Designing a minibinder for the MRH domain of endoplasmic reticulum lectin 1

The target is the MRH domain of human endoplasmic reticulum lectin 1: SSCSYRIESYWTYEVCHGKHIRQYHEEKETGQKINIHEYYLGNMLAKNLLFEKEREAEEKEKSNEIPTKNIEGQMTPYYPVGMGNGTPCSLKQNRPRSSTVMYICHPESKHEILSVAEVTTCEYEVVILTPLLCSH

The starting binder is: SVLKRLQRKYLKLIRQAESGKVSPARIIKSLKKLRREAEAEAKAIRKAADEAGGDSDLGRSLFREQAAVVFVIFMIDALLDDSEEELAALRARQ

Structure prediction before any mutation:
């Protein structure tokens, strides 16, 4: 499958690469009925897959610096992908949830979700390890 | 550029899927072929980036291109994972 999962204490995070990011929680109720609480943290719209406007913006923002993030004590380069159009956030006047997905090289990974953080209300950062970005 | 070539091939397959004039089986076969091409190109770009060095303008540019090609691979895999539903949805958008 093209999805990766990270199980935390309450939420399970699902990243379906090129499609969406979702958090969900399953509760078992009396009678074994399952109740699911879920929010989409970002969706990749079909028009964003065309790359034309995103490529123009990246070319205009082109710089000599590759973005890096401190991952386990090392400044690690990453490839950012923005995903908006998530579930409306009632605390932000129904502004859609959005995420920045940070792909980093890890040769032994299987597209694992290293971390998910809500960096401000209804805005998320997701770090994903992938061997596809590695030189080896 | 390699990225633009791969993106154009991907978009052509999307347009073919939307048209309904090319069978889903043919689209899937072409997507798998494009995925193999993209993976080979990503490896080649990664090698060139290593040779250029990470502290050079060329090396940084090649890293960005490699990463963008990898994301094309992710988008192809998203279509292949649920291909019957995804291709039907593309056709319905006509």
């Amino acid at each position: 499958s093209s999805c990766s999962y990270r199980i935390e204490s309450y939420w399970t995070y699902e990243v379906c690469h090129g499609k969406h990011i979702r958090q969900y929680h399953e509760e078992k109720e009396t009678g074994q009925k399952i109740n699911i609480h879920e929010y989409y943290l970002g969706n990749m719209l079909a028009k964003n897959l065309l790359f034309e406007k995103e490529r123009e913006a990246e070319e205009k923002e082109k710089s000599n610096e590759i973005p890096t993030k401190n991952i386990e004590g090392q400044m690690t380069p990453y490839y950012p992908v923005g995903m908006g159009n998530g579930t409306p956030c009632s605390l932000k006047q129904n502004r859609p949830r959005s995420s920045t997905v940070m792909y980093i090289c890890h040769p032994e990974s299987k597209h694992e979700i290293l971390s998910v953080a809500e960096v401000t209300t209804c805005e998320y950062e997701v770090v994903i390890l992938t061997p596809l970005l590695c030189s080896h | 550029s390699v990225l633009k070539r791969l993106q154009r091939k991907y978009l052509k397959l999307i347009r073919q899927a939307e048209s309904g004039k090319v069978s889903p089986a043919r689209i899937i076969k072409s997507l798998k072929k494009l995925r193999r091409e993209a993976e080979a190109e990503a490896k080649a770009i990664r090698k060139a980036a290593d040779e250029a060095g990470g502290d050079s303008d060329l090396g940084r540019s090649l890293f960005r291109e490699q990463a963008a090609v990898v994301f094309v691979i992710f988008m192809i895999d998203a279509l292949l994972d649920d291909s019957e539903e995804e291709l039907a949805a593309l056709r319905a958008r006509q």

Every structure and binding outcome here comes from prediction, and none has been measured.

Round 1. Q: The starting binder is the first template, the design to beat. What happens with R60Y and D81E in its helix 3? A: The pair is predicted to be harmless, and the template stays. Binder Y60 gives up arginine's hydrogen bond to the target's N64 backbone and lies against target I66, P67 and P77, while binder E81 only grazes target S1 and S2. The binder shifts, and the ring's nonpolar contacts may offset the lost bond.

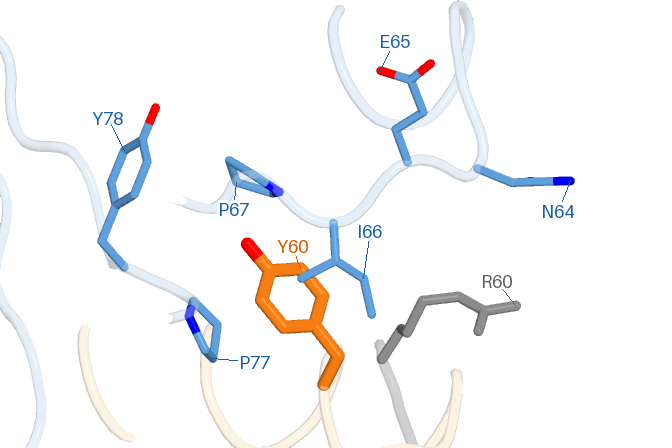
R60Y near target N64, I66, P67 and P77, with the old side chain gray, the new one orange and target residues blue. These views use one predicted model apiece and draw its polar contacts as dashes; only those that persist from model to model count as bonds in the text.

Round 2. Q: How does the binder fare with R46M in helix 2 and R60T and A68L in helix 3? A: It is less likely to bind, by the model, and is set aside. In the template, R46 rests on target S135, R60 bonds to the target's N64 backbone, and A68 skims target Y79. The variant cannot be placed reliably, so contacts cannot explain the decline.

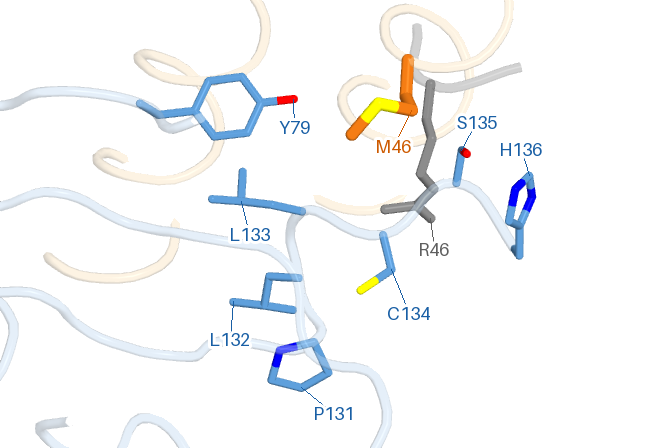
The site of R46M, with target L132, L133, C134 and S135.

Round 3. Q: What do D50S in helix 2 and R60V in helix 3 do? A: They are computed to be neutral and are not kept. The binder loses hydrogen bonds to target S135 and N64, though its valine still touches N64. A shift brings binder Q7, Y10 and L11 onto target L49, which may compensate.

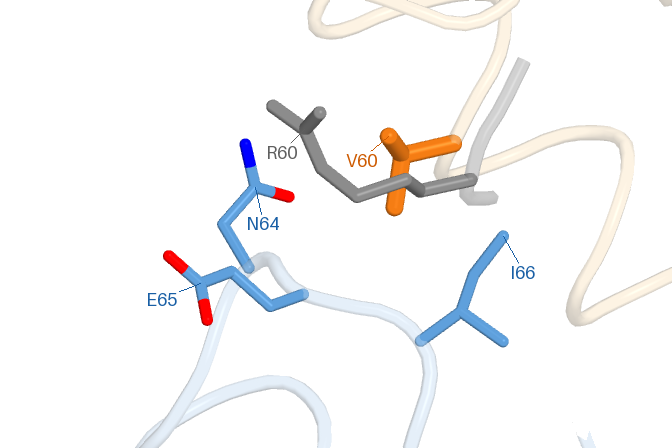
R60V beside target N64, E65 and I66.

Round 4. Q: D57A and R64L remove two charges from binder helix 3. What follows? A: Predicted binding hardly changes, so the template stands. Binder A57 lacks aspartate's faint contact with target N64, and leucine cannot make arginine's hydrogen bonds to the target backbone at S63 and E65. Those bonds seem dispensable here, perhaps because binder R46 gains one to target S135.

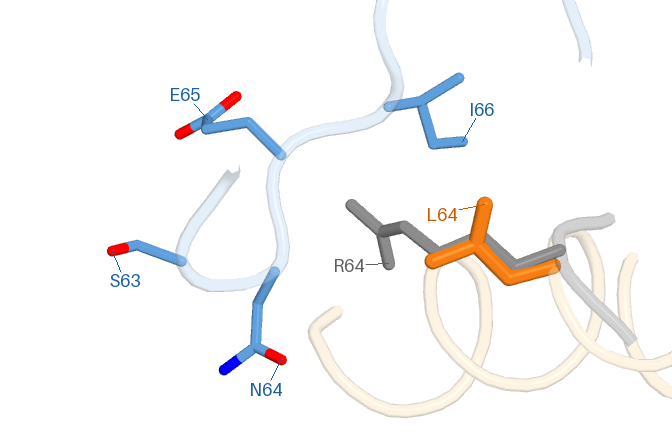
R64L beside target S63, N64, E65 and I66.

Round 5. Q: What comes of L11M, R46Y and R60N, in helices 1, 2 and 3 respectively? A: The set is predicted to be harmless but no improvement, and is dropped. Binder M11 reaches target L49, the tyrosine keeps contact with target S135, and the asparagine preserves the bond to the target's N64 backbone. Although the binder moves, the last two appear to do much of what the arginines did.

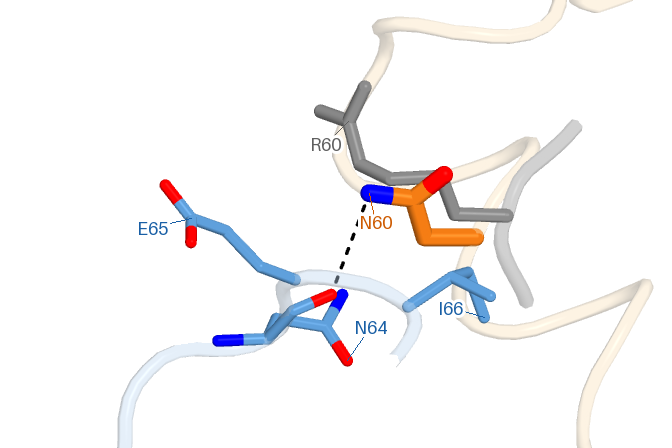
R60N next to target N64, E65 and I66.

Round 6. Q: How do K4R in helix 1, D50R in helix 2 and M75L in helix 3 affect the complex? A: They are predicted to stabilize it slightly, and all three enter the template. Binder R4 has no lasting partner, and R50 trades a hydrogen bond with target S135 for a light touch on target H136. Binder L75 leaves target L49 to brush H17 and G18. The gain may come from the accompanying shift, which lets binder D57 bond to target N64, but no single substitution can be credited.

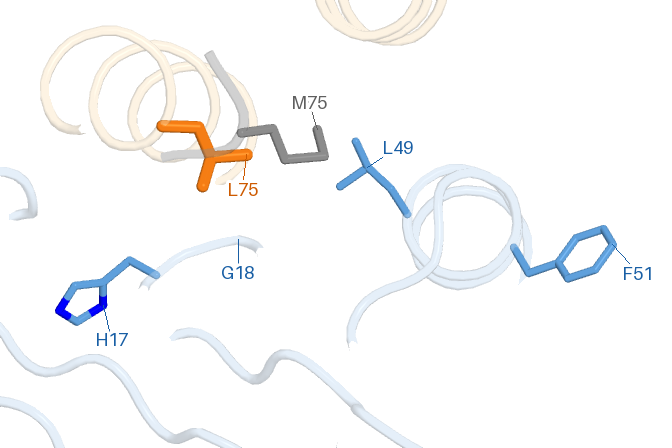
M75L with target H17, G18, L49 and F51.

Round 7. Q: What is the effect of L11W in helix 1 with D57L and D77F in helix 3? A: This is computed to be slightly unfavorable, leaving the template unchanged. Binder W11 covers target L45, A46 and L49, where leucine met A46 and L50. Binder L57 still touches target N64 but cannot hydrogen-bond to it, and binder F77 finds no steady partner. The added hydrophobic surface apparently fails to repay lost polar contacts, including the salt bridge from binder E86 to target K19.

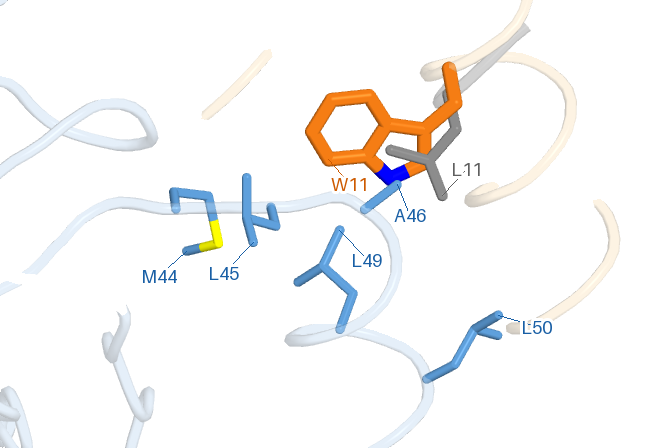
L11W among target L45, A46, L49 and L50.

Round 8. Q: What if helix 3 takes D57K and A67G? A: The binder is about as likely to bind, by the model, and neither is adopted. Its K57 lets go of target N64, and glycine only skims target Y79, where alanine sat firmly. New helix 1 contacts in a shifted arrangement, including a salt bridge from binder R4 to target E58, may balance the losses.

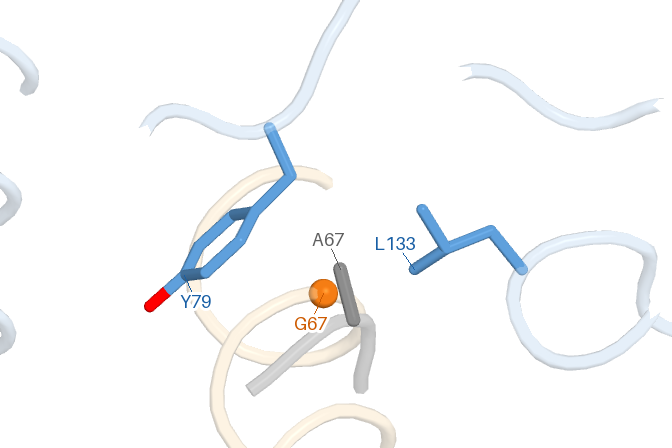
A67G facing target Y79 and L133.

Round 9. Q: Q7F and R64Y put aromatic rings on helices 1 and 3. What is the outcome? A: They are predicted to destabilize the complex and are rejected. In the template, Q7 leans on target L49 and R64 hydrogen-bonds to the target's N64 backbone. No dependable bound structure emerges for the variant, so the cause remains open.

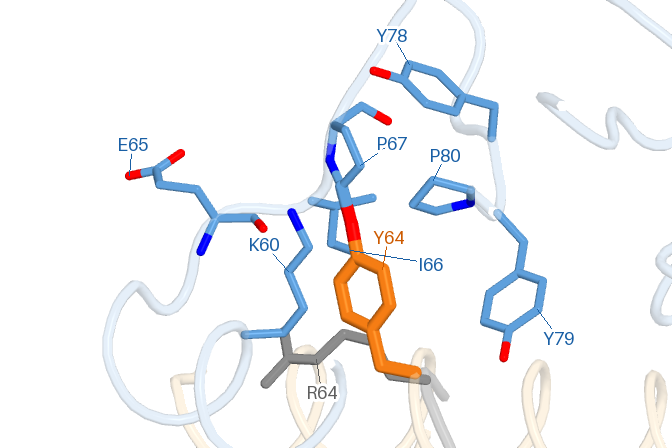
The site of R64Y, with target K60, E65, I66 and Y79.

Round 10. Q: How do Q7H, R46N and F74L, spread over the first three helices, compare with the template? A: They are predicted to be harmful and are discarded. Binder H7 and N46 gain hydrogen bonds to the target's A46 backbone and S135, respectively. Binder L74 keeps contact with target H17, Y103 and L132 but loses H111. Leucine may fill this ring-lined site less well than phenylalanine, though its effect is not isolated.

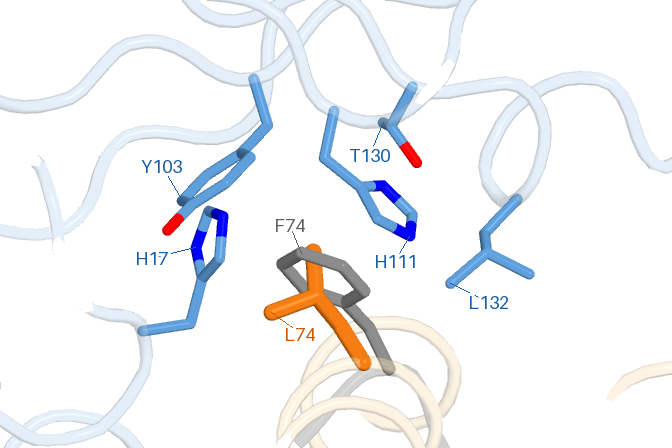
F74L among target H17, Y103, H111 and L132.

Round 11. Q: What results from A49M in helix 2 and Q66L in helix 3? A: The design is far more likely to bind, by the model, and becomes the template. Neither position had a steady contact in the previous template, but now binder M49 meets target S135 and binder L66 meets target L133, a good hydrophobic match. As the binder resettles, its R46 bonds to the target backbone at L132 and C134, and its R50 does so at S135. A closer hold on the target's C-terminal stretch plausibly outweighs the hydrogen bonds lost at target N64.

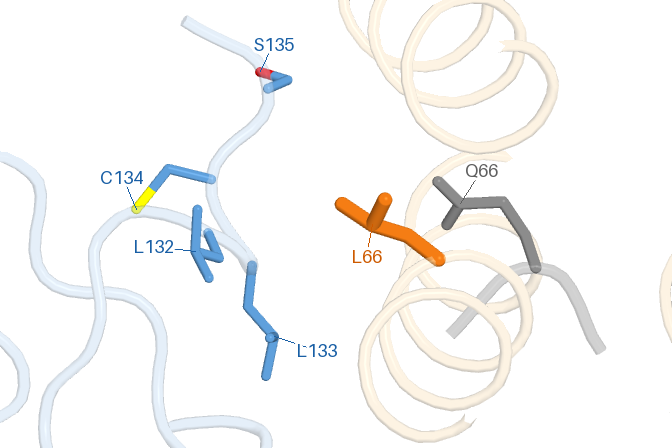
Q66L beside target L132, L133, C134 and S135.

Round 12. Q: What do R60L, A67F and D81N, all in helix 3, bring? A: They are computed to be highly unfavorable, and the template holds. Binder L60 still meets target I66, while binder N81 loses a bond to the target's S1 backbone. Binder F67 adds target V81 and Y103 to alanine's partners, Y79 and L133. However, the binder shifts and its R46 loses target C134 and S135, suggesting that the bulky ring may pry it out of position.

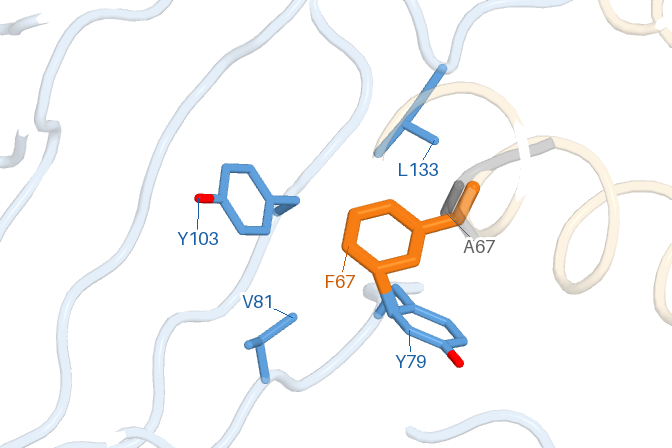
A67F with target Y79, V81, Y103 and L133.

Round 13. Q: How does the design respond to R64F, A67Y and F71W along helix 3? A: The trio is predicted to destabilize the complex and is not retained. Each ring touches more of the target: binder F64 adds target K60 and Y79, binder Y67 bonds to the target backbone at Y79 and Y103, and binder W71 reaches target L49 and K53. Yet binder R46 again loses its bond to target C134. Bulk here may compromise the fit elsewhere.

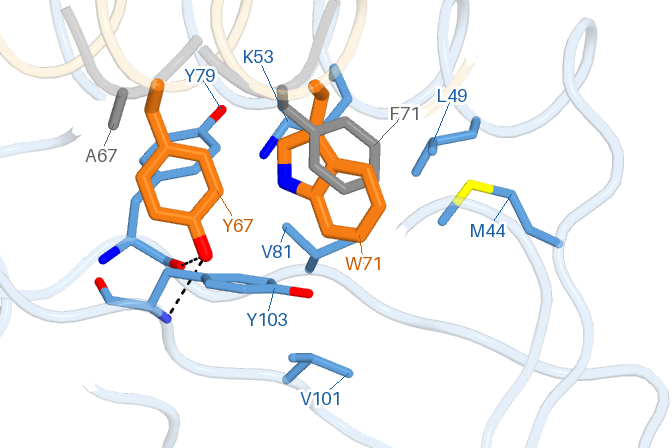
F71W and A67Y with target M44, L49, K53, Y79, V81 and Y103.

Round 14. Q: What about F71V in helix 3 with E85R in helix 4? A: Together they are predicted to be harmless, and the template is unchanged. Binder F71 lay against target M44, Y79, V81 and Y103, whereas valine just grazes the first three. Binder R85 brings a positive charge near target K19, whose salt bridge with binder E86 disappears. Either the ring is dispensable or opposing effects cancel.

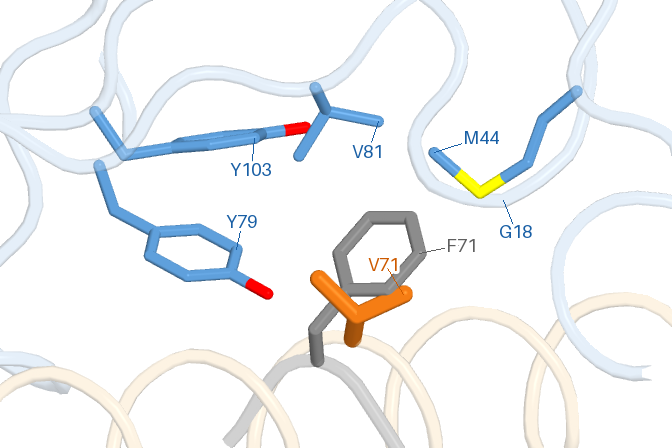
F71V facing target M44, Y79, V81 and Y103.

Round 15. Q: Where do Y10V in helix 1 and M49Y in helix 2 leave the binder? A: It is less likely to bind, by the model, so both are dropped. Binder V10 gains contact with target F51, and tyrosine touches target S135 as methionine did. But binder R50 loses its bond to the target's S135 backbone and its contact with H136. The rigid ring may suit this spot less well than a flexible chain.

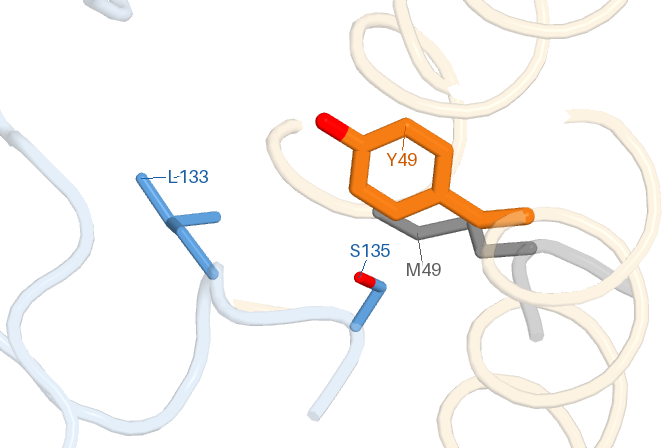
M49Y beside target L133 and S135.

Round 16. Q: What happens with R46N in helix 2 and V70I in helix 3? A: The pair is predicted to be very harmful and is rejected. Binder I70 keeps valine's contacts with target L132 and L133. Binder N46 touches target H136 but lacks arginine's bonds to the target backbone at L132 and C134. The binder shifts, and its M49 and R50 both leave target S135. Losing arginine's long reach is the likelier cause, although isoleucine may contribute.

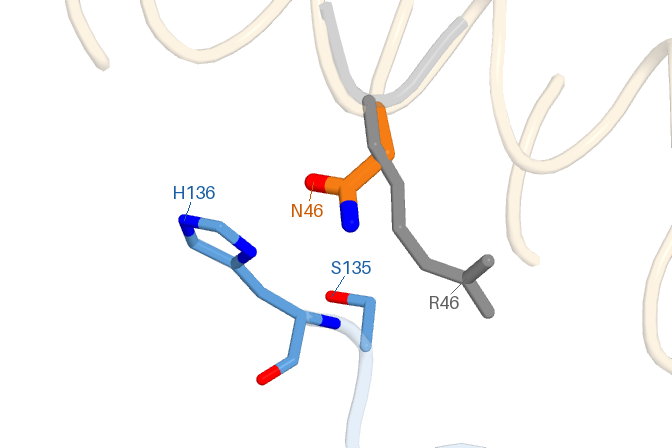
R46N near target S135 and H136, with the old binder overlaid on the new pose.

Round 17. Q: M49A restores alanine in helix 2, and A88E changes helix 4. What is the result? A: The combination is computed to be unfavorable, and the template stays. Binder A49 scarcely reaches target S135, on which methionine rested. Since binder position 88 has no steady target contact either way, the lost methionine contact is the more plausible explanation.

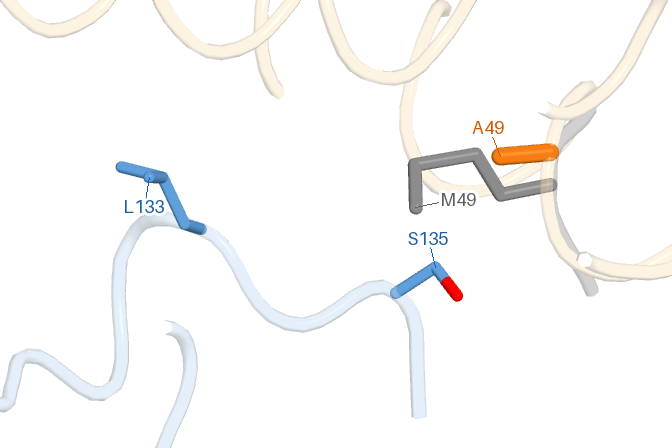
M49A next to target L133 and S135.

Round 18. Q: What happens when A67G and F71V come together in helix 3? A: They are predicted to be helpful, and both join the template. Glycine only brushes target Y79 and L133, and valine only brushes target M44, Y79 and V81, where the larger residues made firm contact. Meanwhile, binder F63 gains target Y79. Less bulk may let the helix settle better, but each substitution appeared earlier in a neutral round with another partner, so the credit belongs to the pair.

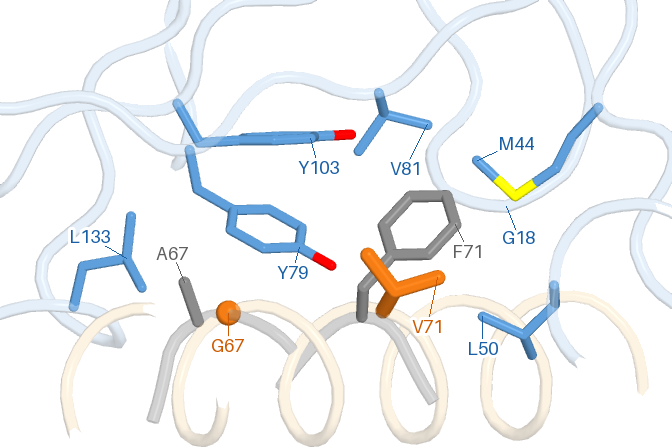
F71V and A67G with target M44, Y79, V81, Y103 and L133.

Round 19. Q: How do I14Q and E18Q in helix 1 fare with F63N in helix 3? A: They are predicted to destabilize the complex and are not adopted. The helix 1 positions had no steady contacts, and they gain only a graze of target A46 by binder Q14. Binder F63 spanned target I66, P77, Y78, Y79 and L133, but the small, polar asparagine keeps only I66. Uncovering this largely nonpolar patch probably explains the decline.

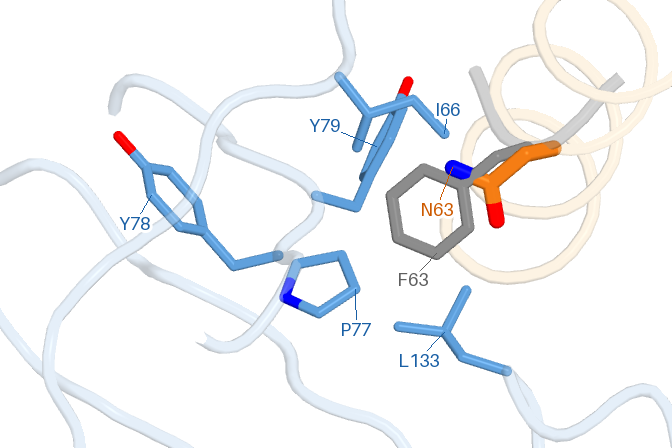
F63N among target I66, P77, Y78, Y79 and L133.

The best design is the template from round 18, carrying K4R, A49M, D50R, Q66L, A67G, F71V and M75L. By the model, it is far more likely to bind than the start, and its interface is predicted with confidence.

Its sequence is: SVLRRLQRKYLKLIRQAESGKVSPARIIKSLKKLRREAEAEAKAIRKAMREAGGDSDLGRSLFRELGAVVVVIFLIDALLDDSEEELAALRARQ

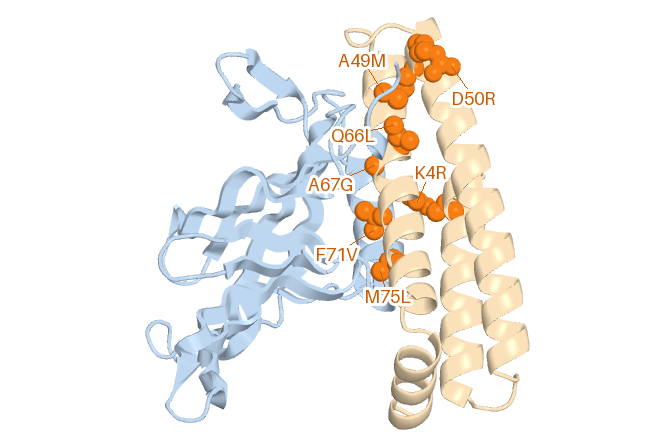
The final complex, with the target pale blue, the binder pale orange and side chains that differ from the start as orange spheres.

The predictions favor a binder that holds the target's C-terminal stretch, L132 to H136, in two ways. Arginines at binder positions 46 and 50 donate hydrogen bonds to its backbone, while flexible M49 and aliphatic L66 and V70 lie against it. They also favor phenylalanine at binder position 63, over target I66 and P77 to Y79, and at position 74, among target H17, Y103, H111 and L132. Acidic binder residues D82 and E86 pair with target K19.

Between the phenylalanines, the predictions favor small residues at binder positions 67 and 71 together. Binder position 60 accepts several kinds of side chain, and extra helix 1 contacts bring no consistent gain. Because substitutions come in groups, these preferences are inferences. They argue against aromatic bulk at binder position 67, alanine or tyrosine at 49, a short side chain such as asparagine at 46, and giving up the ring at 63 or 74.